# Reading an interface on an OmpH family protein, one substitution at a time

An arginine stands out on this target, an OmpH family outer membrane protein from Bacteria. It lies in a strand, beside a second arginine, and offers a binder two things at once: a positive charge to pair with and a long carbon chain to lean against. Every pose here is modeled, and every verdict on binding is a prediction that rests on how a modeled interface scores, not on a measurement.

Target sequence: MRKALVGLAVLGLLLTQNSCTRLKEVWEQPAKEIEKLQKENQKLEKEVTDLRNRLAQSEAEGVVNKVLVSLYDLRHALEKYALENNGTYPTATNINDLQTRLRKYLPENFEVEAVYLERIRSQSKGYIMIASVKGREIVVSNLL

Starting binder sequence, 79 residues: PSKEEVKLAAKILLQAMKDLEEEMENGEVTPKEAEETYDIIEIYLLILLGQADKKTADELEAAFDELEAKFNAYMAANS

The arginine is the target's Arg121, and its partner is Arg119. In the starting design, binder helix 3 sends Glu61 to both arginines, Asp58 to Arg119 and Asp65 to Arg121, all as salt bridges. Binder helix 2 supplies Leu46 and Leu49, which rest on the strands. Its Glu42 reaches the loop at Ser124 and Lys125, where Asp39 also pairs with Lys125. This design serves as the current lead.

## Helix 3 beside the arginines

The first variant is E61I. The binder's Glu61 packs against target Arg119 and Arg121 and forms salt bridges with both. Relative to the current lead, E61I is predicted to bind far worse. The model offers no trustworthy placement for Ile61, so its contacts can't be read. A likely reason is charge: isoleucine is greasy and neutral, and can't pair with either arginine. The starting design stays the lead.

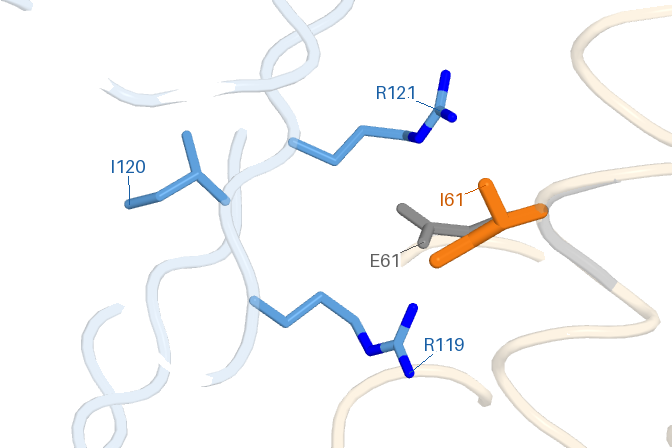
Close-up of E61I laid onto the earlier design's pose, with the old side chain gray, the new one orange and target residues Arg119, Ile120 and Arg121 blue. The close-ups each come from a single predicted structure, whose polar contacts are dashed; a bond that most other predictions lack is treated as absent in the text.

Next comes A57Y, one helix position before Asp58. The binder's Ala57 makes only a glancing contact with target Arg119. Binder with A57Y — a weaker predicted hit than the current lead. Again the pose is too uncertain to show what Tyr57 touches. Size may be the problem, since tyrosine is far bulkier than the alanine it replaces. The lead is unchanged.

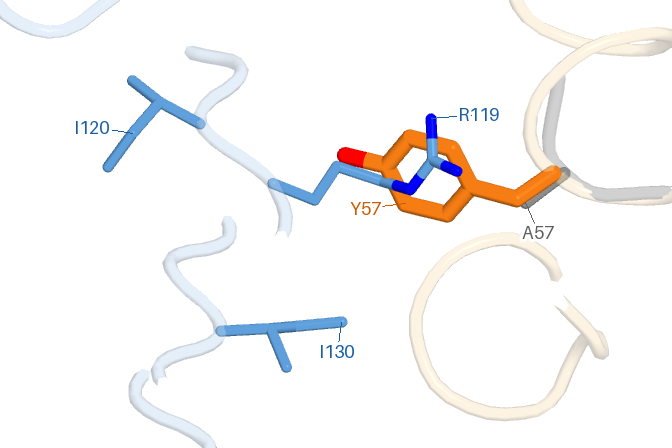
Close-up of A57Y laid onto the earlier design's pose, with target residues Arg119, Ile120 and Ile130.

## The middle of helix 2

The next variant joins I43L + K54F. The binder's Ile43 packs on target Lys125, while Lys54, in helix 3, just grazes Arg119. My guess is that I43L + K54F weakens predicted binding. In the new model, Leu43 leaves Lys125 for target Leu23 and Leu143, and Phe54 packs on Glu118. Binder Tyr44 gains contact with Leu23 and a hydrogen bond to the backbone of Gly12, but binder Asp39 loses its salt bridge with Lys125. That lost charge pairing may contribute, though the two substitutions can't be separated. The starting design remains the lead.

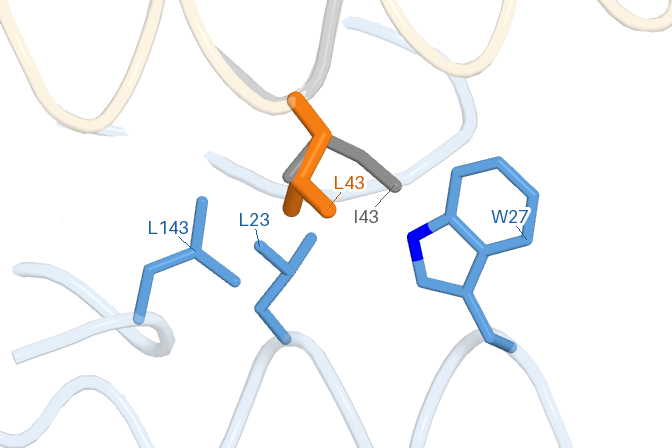
Close-up of I43L, with the old binder laid onto the new pose and target residues Leu23, Trp27 and Leu143.

L45D + L46Y changes two neighbors. The binder's Leu45 lightly touches target Arg121; Leu46 is a larger anchor, packing on Arg121, Gly126, Tyr127 and Leu143. With L45D + L46Y, the binder is expected to bind much less tightly. No dependable pose emerges for either new residue. Both changes replace a nonpolar side chain with a more polar one, which may suit this packed surface poorly, but the pair doesn't reveal which matters more. The lead stands.

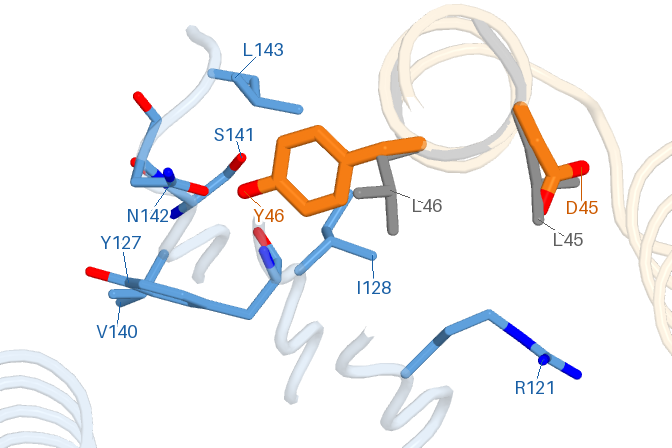
Close-up of L45D + L46Y laid onto the earlier design's pose, with target residues Arg121, Tyr127, Ile128, Val140, Ser141, Asn142 and Leu143.

## Position 42, facing Gln123 to Lys125

E42D + E68D shortens two acids. The binder's Glu42 packs on target Gln123 and Lys125, and its side chain hydrogen-bonds to Ser124 and to the backbone of Ser124 and Lys125. Glu68, on helix 3, only brushes Thr91, Arg121 and Gln123. Relative to the current lead, E42D + E68D is predicted to bind far worse. The model doesn't settle on where the new side chains go. Charge is preserved at both sites, so lost reach is a plausible cause, but this variant can't say at which position. The starting design is kept.

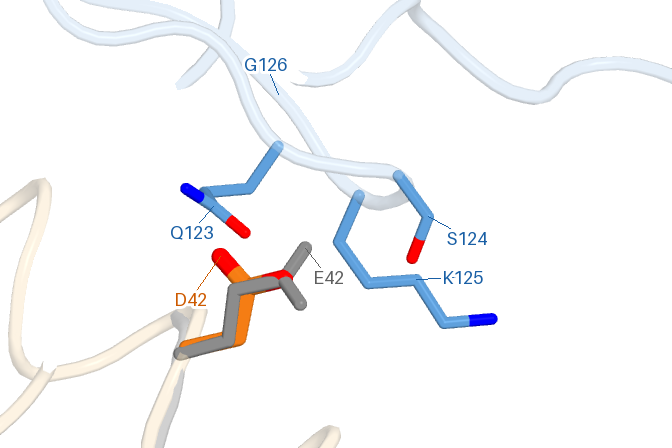
Close-up of E42D, from the variant that also carries E68D, laid onto the earlier design's pose with target residues Gln123, Ser124, Lys125 and Gly126.

E42D alone separates the two, removing the same Glu42 contacts with target Gln123, Ser124 and Lys125. Binder with E42D — a far weaker predicted hit than the current lead. The pose is again unreliable. This one change is therefore enough for a large predicted loss, while the effect of E68D by itself stays unknown. Aspartate is one carbon shorter than glutamate, and probably falls short of the loop. The lead doesn't change.

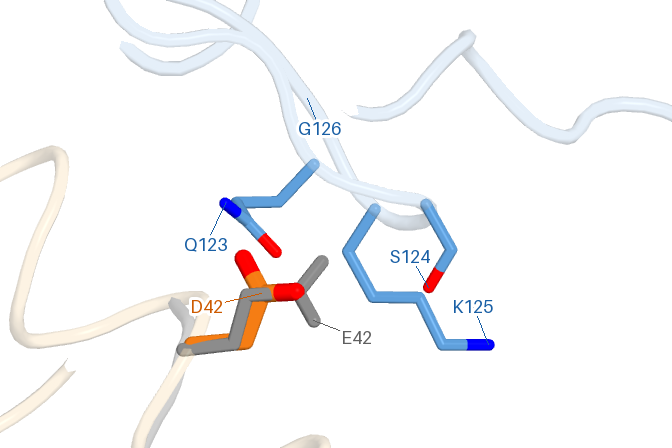
Close-up of E42D alone, laid onto the earlier design's pose, with target residues Gln123, Ser124, Lys125 and Gly126.

E42Y puts a large aromatic ring in place of the same Glu42 and its loop contacts. My guess is that E42Y leaves predicted binding about unchanged. Tyr42 packs on target Arg121, Gln123, Lys125 and Gly126, and its side chain hydrogen-bonds to the backbone of Gln123 and Gly126. Elsewhere, binder Tyr38 gains a hydrogen bond to Gln123 and Leu46 reaches Ile128. Against that, Leu46 and Leu49 leave Arg121, Asp39 loses its salt bridge with Lys125, and binder Lys54 sits near the like-charged Arg119. The gains and losses plausibly cancel. The starting design still leads.

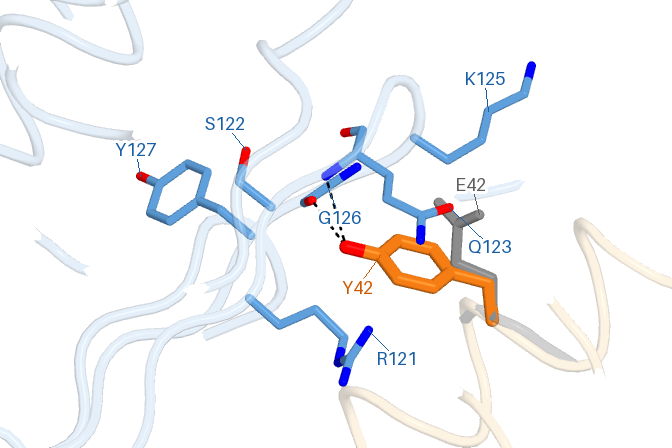
Close-up of E42Y, with the old binder laid onto the new pose and target residues Arg121, Ser122, Gln123, Lys125, Gly126 and Tyr127.

## Further along helix 3

E68Q removes a charge from the binder's Glu68, which has only slight contact with target Thr91, Arg121 and Gln123. With E68Q, the binder is expected to bind about as tightly. Gln68 still brushes Thr91 and Gln123 but no longer Arg121. With so little contact to begin with, a small effect is unsurprising. The lead is retained.

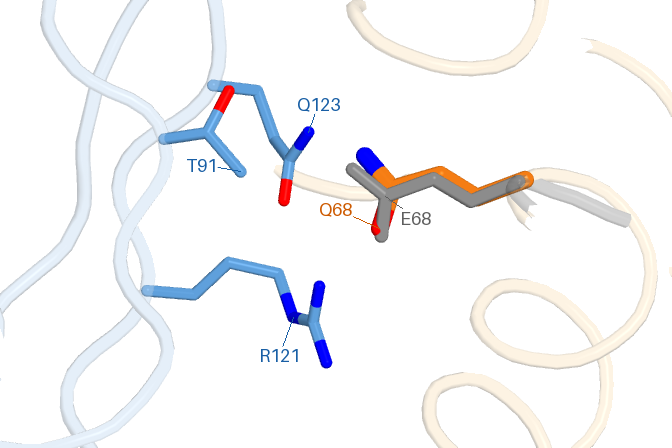
Close-up of E68Q, with target residues Thr91, Arg121 and Gln123.

D65E + E68R lengthens one acid and reverses the charge of another. The binder's Asp65 forms a salt bridge with target Arg121; Glu68 is the same light contact as before. Relative to the current lead, D65E + E68R is predicted to bind worse. Glu65 keeps the salt bridge, but Arg68 now lies close to Arg121, and binder Leu49 no longer packs there. Repulsion between like charges is a reasonable suspect, though D65E isn't tested alone. The starting design holds its place.

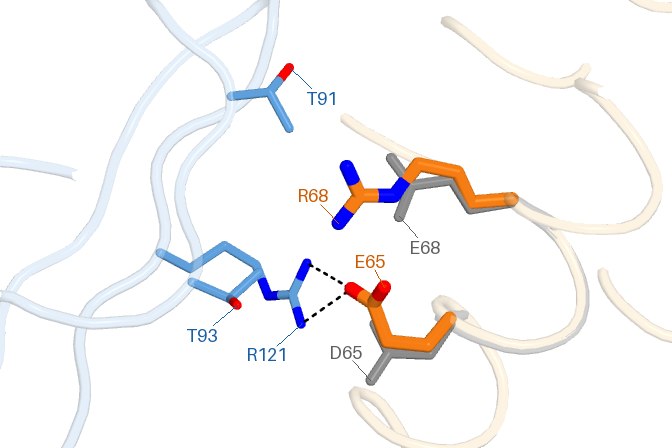
Close-up of D65E + E68R, with the old binder laid onto the new pose and target residues Thr91, Thr93 and Arg121.

## Position 42 again

E42M replaces the binder's Glu42, with its hydrogen bonds at target Ser124 and Lys125, by a long nonpolar side chain. Binder with E42M — a stronger predicted hit than the current lead. Met42 packs on Gln123, Ser124 and Lys125, without Glu42's hydrogen bonds. Methionine is long and flexible, so it can probably lie along the carbon chains of Gln123 and Lys125. E42M is carried forward as the new lead.

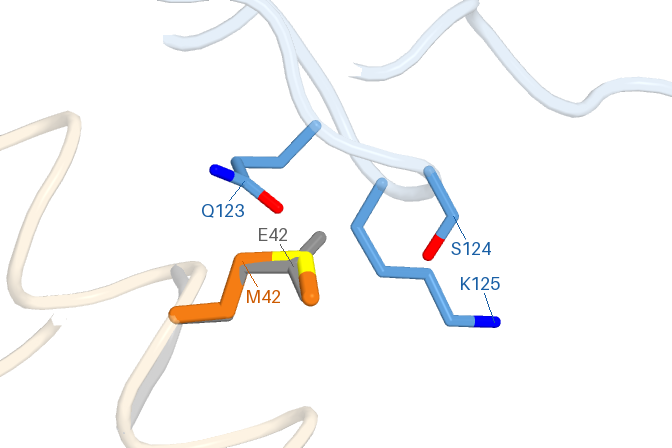
Close-up of E42M, with the old binder laid onto the new pose and target residues Gln123, Ser124 and Lys125.

## Helix 1, then positions 41 and 68

E23F is made on the lead carrying E42M. In that model the binder's Glu23, on helix 1, packs on target Arg2, forms a salt bridge with it, and hydrogen-bonds to the backbone of Lys3 and Ala4. My guess is that E23F strengthens predicted binding. Yet Phe23 has no lasting contact with the target, the pose shifts, and binder Leu8, Ile12 and Leu13 each lose a contact near the target's start. The contacts don't explain this gain. E23F joins the lead.

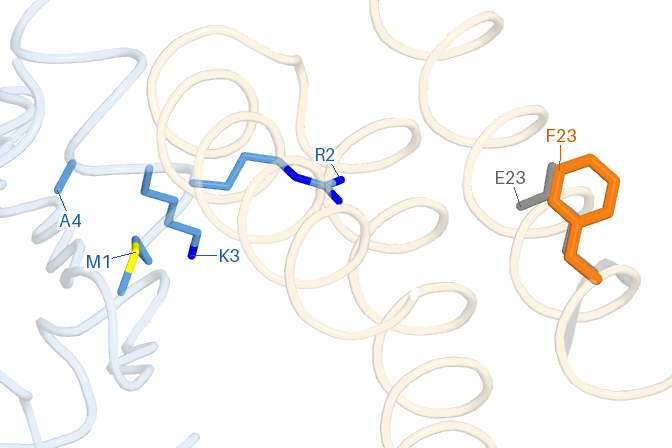
Close-up of E23F, with target residues Met1, Arg2, Lys3 and Ala4.

I41Y + E68M follows. The binder's Ile41 has no steady contact with the target, and Glu68 here grazes only Thr91 and Gln123. With I41Y + E68M, the binder is expected to bind more tightly. Tyr41 still doesn't touch the target steadily, and Met68 lightly meets Thr91, Arg121 and Gln123. Such small changes explain little, and the credit can't be divided between the two. Both substitutions enter the new lead.

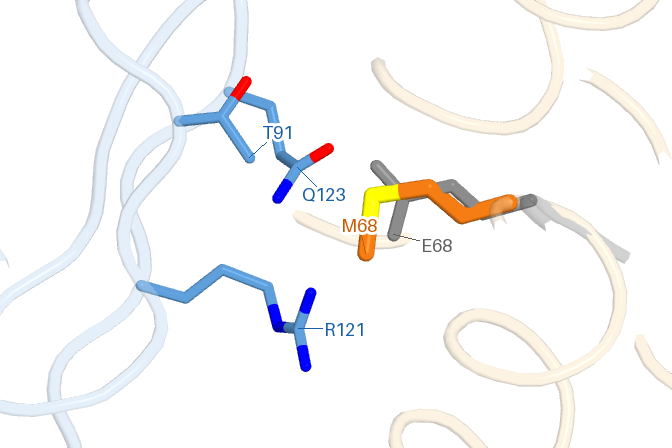
Close-up of E68M, from the variant that also carries I41Y, with target residues Thr91, Arg121 and Gln123.

## Helix 2 and helix 3 in turn

M42Y brings tyrosine back to position 42, where the lead's Met42 packs on target Gln123, Ser124 and Lys125. Relative to the current lead, M42Y is predicted to bind far worse. Tyr42 makes the contacts seen with E42Y: packing on Arg121, Gln123, Lys125 and Gly126, plus side-chain hydrogen bonds to the backbone of Gln123 and Gly126. But the pose shifts, and binder Leu46, Leu49 and Glu61 all stop packing on Arg121. The bulky ring may displace these neighbors. The same tyrosine looked neutral against glutamate, but here it is judged against methionine. Met42 stays in the lead.

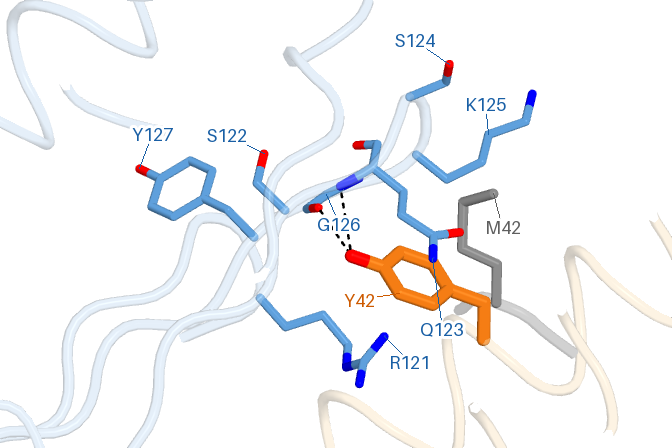
Close-up of M42Y, with target residues Arg121, Ser122, Gln123, Ser124, Lys125, Gly126 and Tyr127.

T56G trims the binder's Thr56, on helix 3, which has no steady contact with the target. Binder with T56G — a predicted hit comparable to the current lead. Gly56 doesn't touch the target either, which fits the lack of a clear effect. The lead is unaltered.

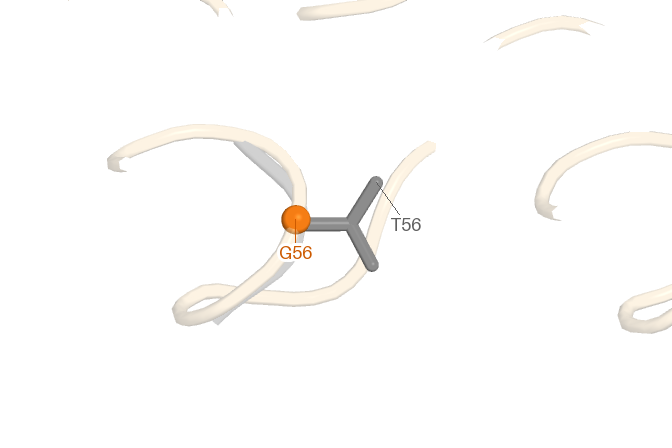
Close-up of T56G, where no target residue is near enough to be drawn.

M42V keeps position 42 nonpolar but shortens the side chain that packs on target Gln123, Ser124 and Lys125. My guess is that M42V weakens predicted binding. Val42 packs only on Gln123, the pose shifts, and binder Leu49 leaves Arg121. Valine is shorter and stiffer than methionine, and probably can't cover the same stretch. Met42 is kept.

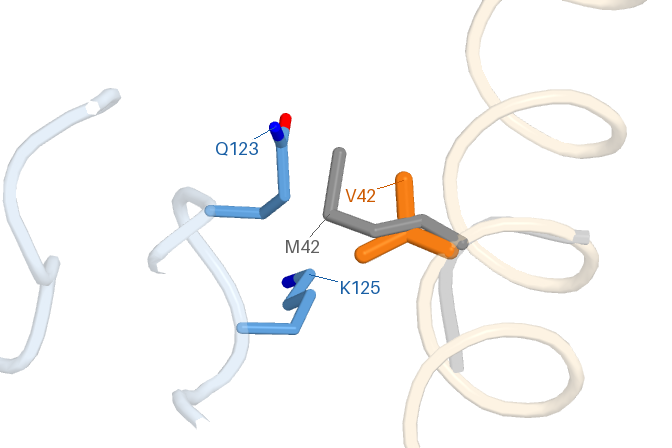
Close-up of M42V, with the old binder laid onto the new pose and target residues Gln123 and Lys125.

L45Q introduces a polar side chain where the binder's Leu45 lightly touches target Arg121. With L45Q, the binder is expected to bind less tightly. Gln45 hydrogen-bonds to Arg121 and Gln123, and binder Ile47 gains packing on Leu143. However, the pose shifts: Leu46 loses Arg121 and Tyr127, and Leu49 loses Arg121. The new polar contacts probably don't repay the lost packing. The lead keeps Leu45.

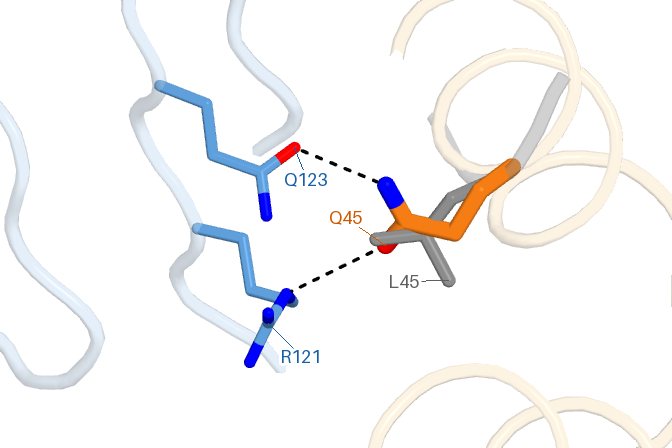
Close-up of L45Q, with target residues Arg121 and Gln123.

E61D shortens the acid that packs on, and forms salt bridges with, target Arg119 and Arg121. Relative to the current lead, E61D is predicted to bind about the same. Asp61 retains both salt bridges, packs on Arg119, and hydrogen-bonds to Arg121 through its own backbone; binder Leu45 also packs on Arg121. The preserved negative charge likely accounts for the tolerance. Glu61 stays in the lead.

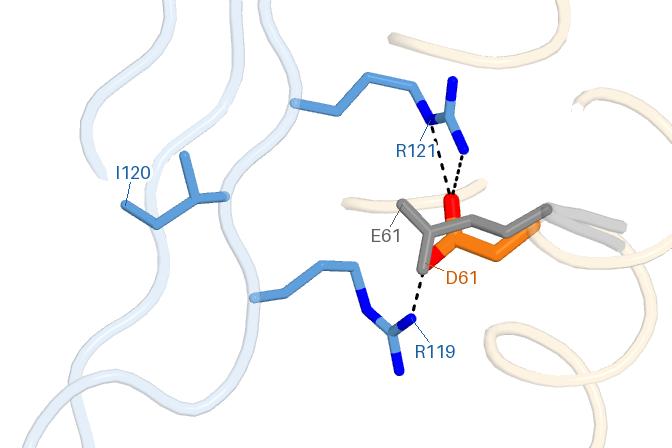
Close-up of E61D, with target residues Arg119, Ile120 and Arg121.

Q51L swaps a polar residue near the end of helix 2 for a nonpolar one; the binder's Gln51 has no steady contact with the target. Binder with Q51L — a stronger predicted hit than the current lead. Leu51 doesn't touch the target either, but binder Ile47 now packs on Leu143. That contact also appeared with L45Q, which was predicted to be weaker, so it can't be a full explanation. Q51L becomes part of the lead.

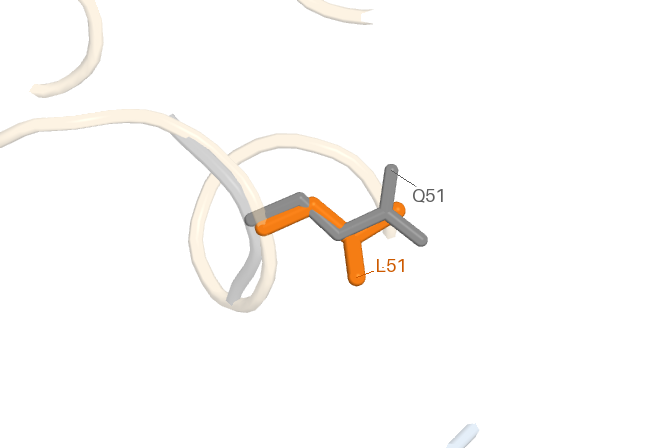
Close-up of Q51L, where no target residue is near enough to be drawn.

## The resulting design

The overall best is this last lead, carrying E42M, E23F, I41Y, E68M and Q51L. It is predicted to bind far better than the starting design, and its modeled interface is confident.

Final binder sequence: PSKEEVKLAAKILLQAMKDLEEFMENGEVTPKEAEETYDIYMIYLLILLGLADKKTADELEAAFDELMAKFNAYMAANS

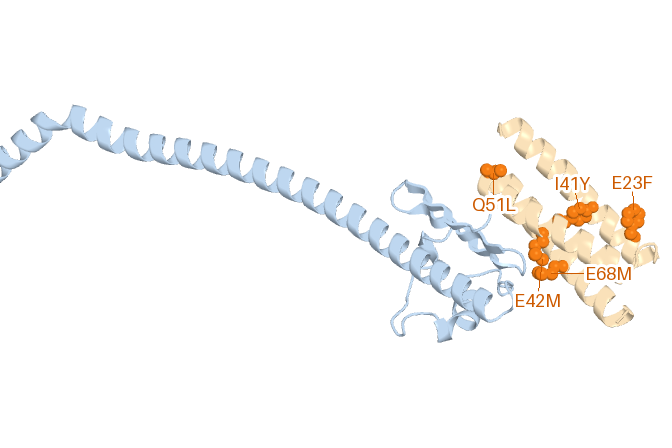
The whole final complex, with the target pale blue, the binder pale orange and the side chains that differ from the start shown as orange spheres.

## What this site asks of a binder

The predictions favor negative charge from helix 3 facing target Arg119 and Arg121. At binder position 61, glutamate and aspartate are predicted to perform about equally, while isoleucine is predicted to fall far behind. Asp58 and Asp65 supply further salt bridges. Position 58 is never varied, and glutamate at 65 keeps its salt bridge but is tested only alongside E68R.

Helix 2 seems to need nonpolar side chains over the strands and Leu143. Leu46 and Leu49 do much of this work, with Ile47 joining in the final model. Glutamine at 45 is predicted to cost binding; the evidence against aspartate at 45 and tyrosine at 46 comes from one joint variant.

Position 42 favors a long, flexible, nonpolar side chain against Gln123, Ser124 and Lys125. Methionine is predicted to do better than glutamate, and valine and tyrosine are predicted to do worse than methionine. Aspartate is predicted to fall far below glutamate.

Position 57 seems best kept small, with only tyrosine tested there. Position 68 tolerates a neutral glutamine and accepts methionine in a favorable pair, while arginine there is best avoided, given its nearness to Arg121 and its place in a pair predicted to be weaker. Finally, Phe23 and Leu51 are predicted to help without steady target contact, so positions outside the interface deserve attention even when the contacts can't say why.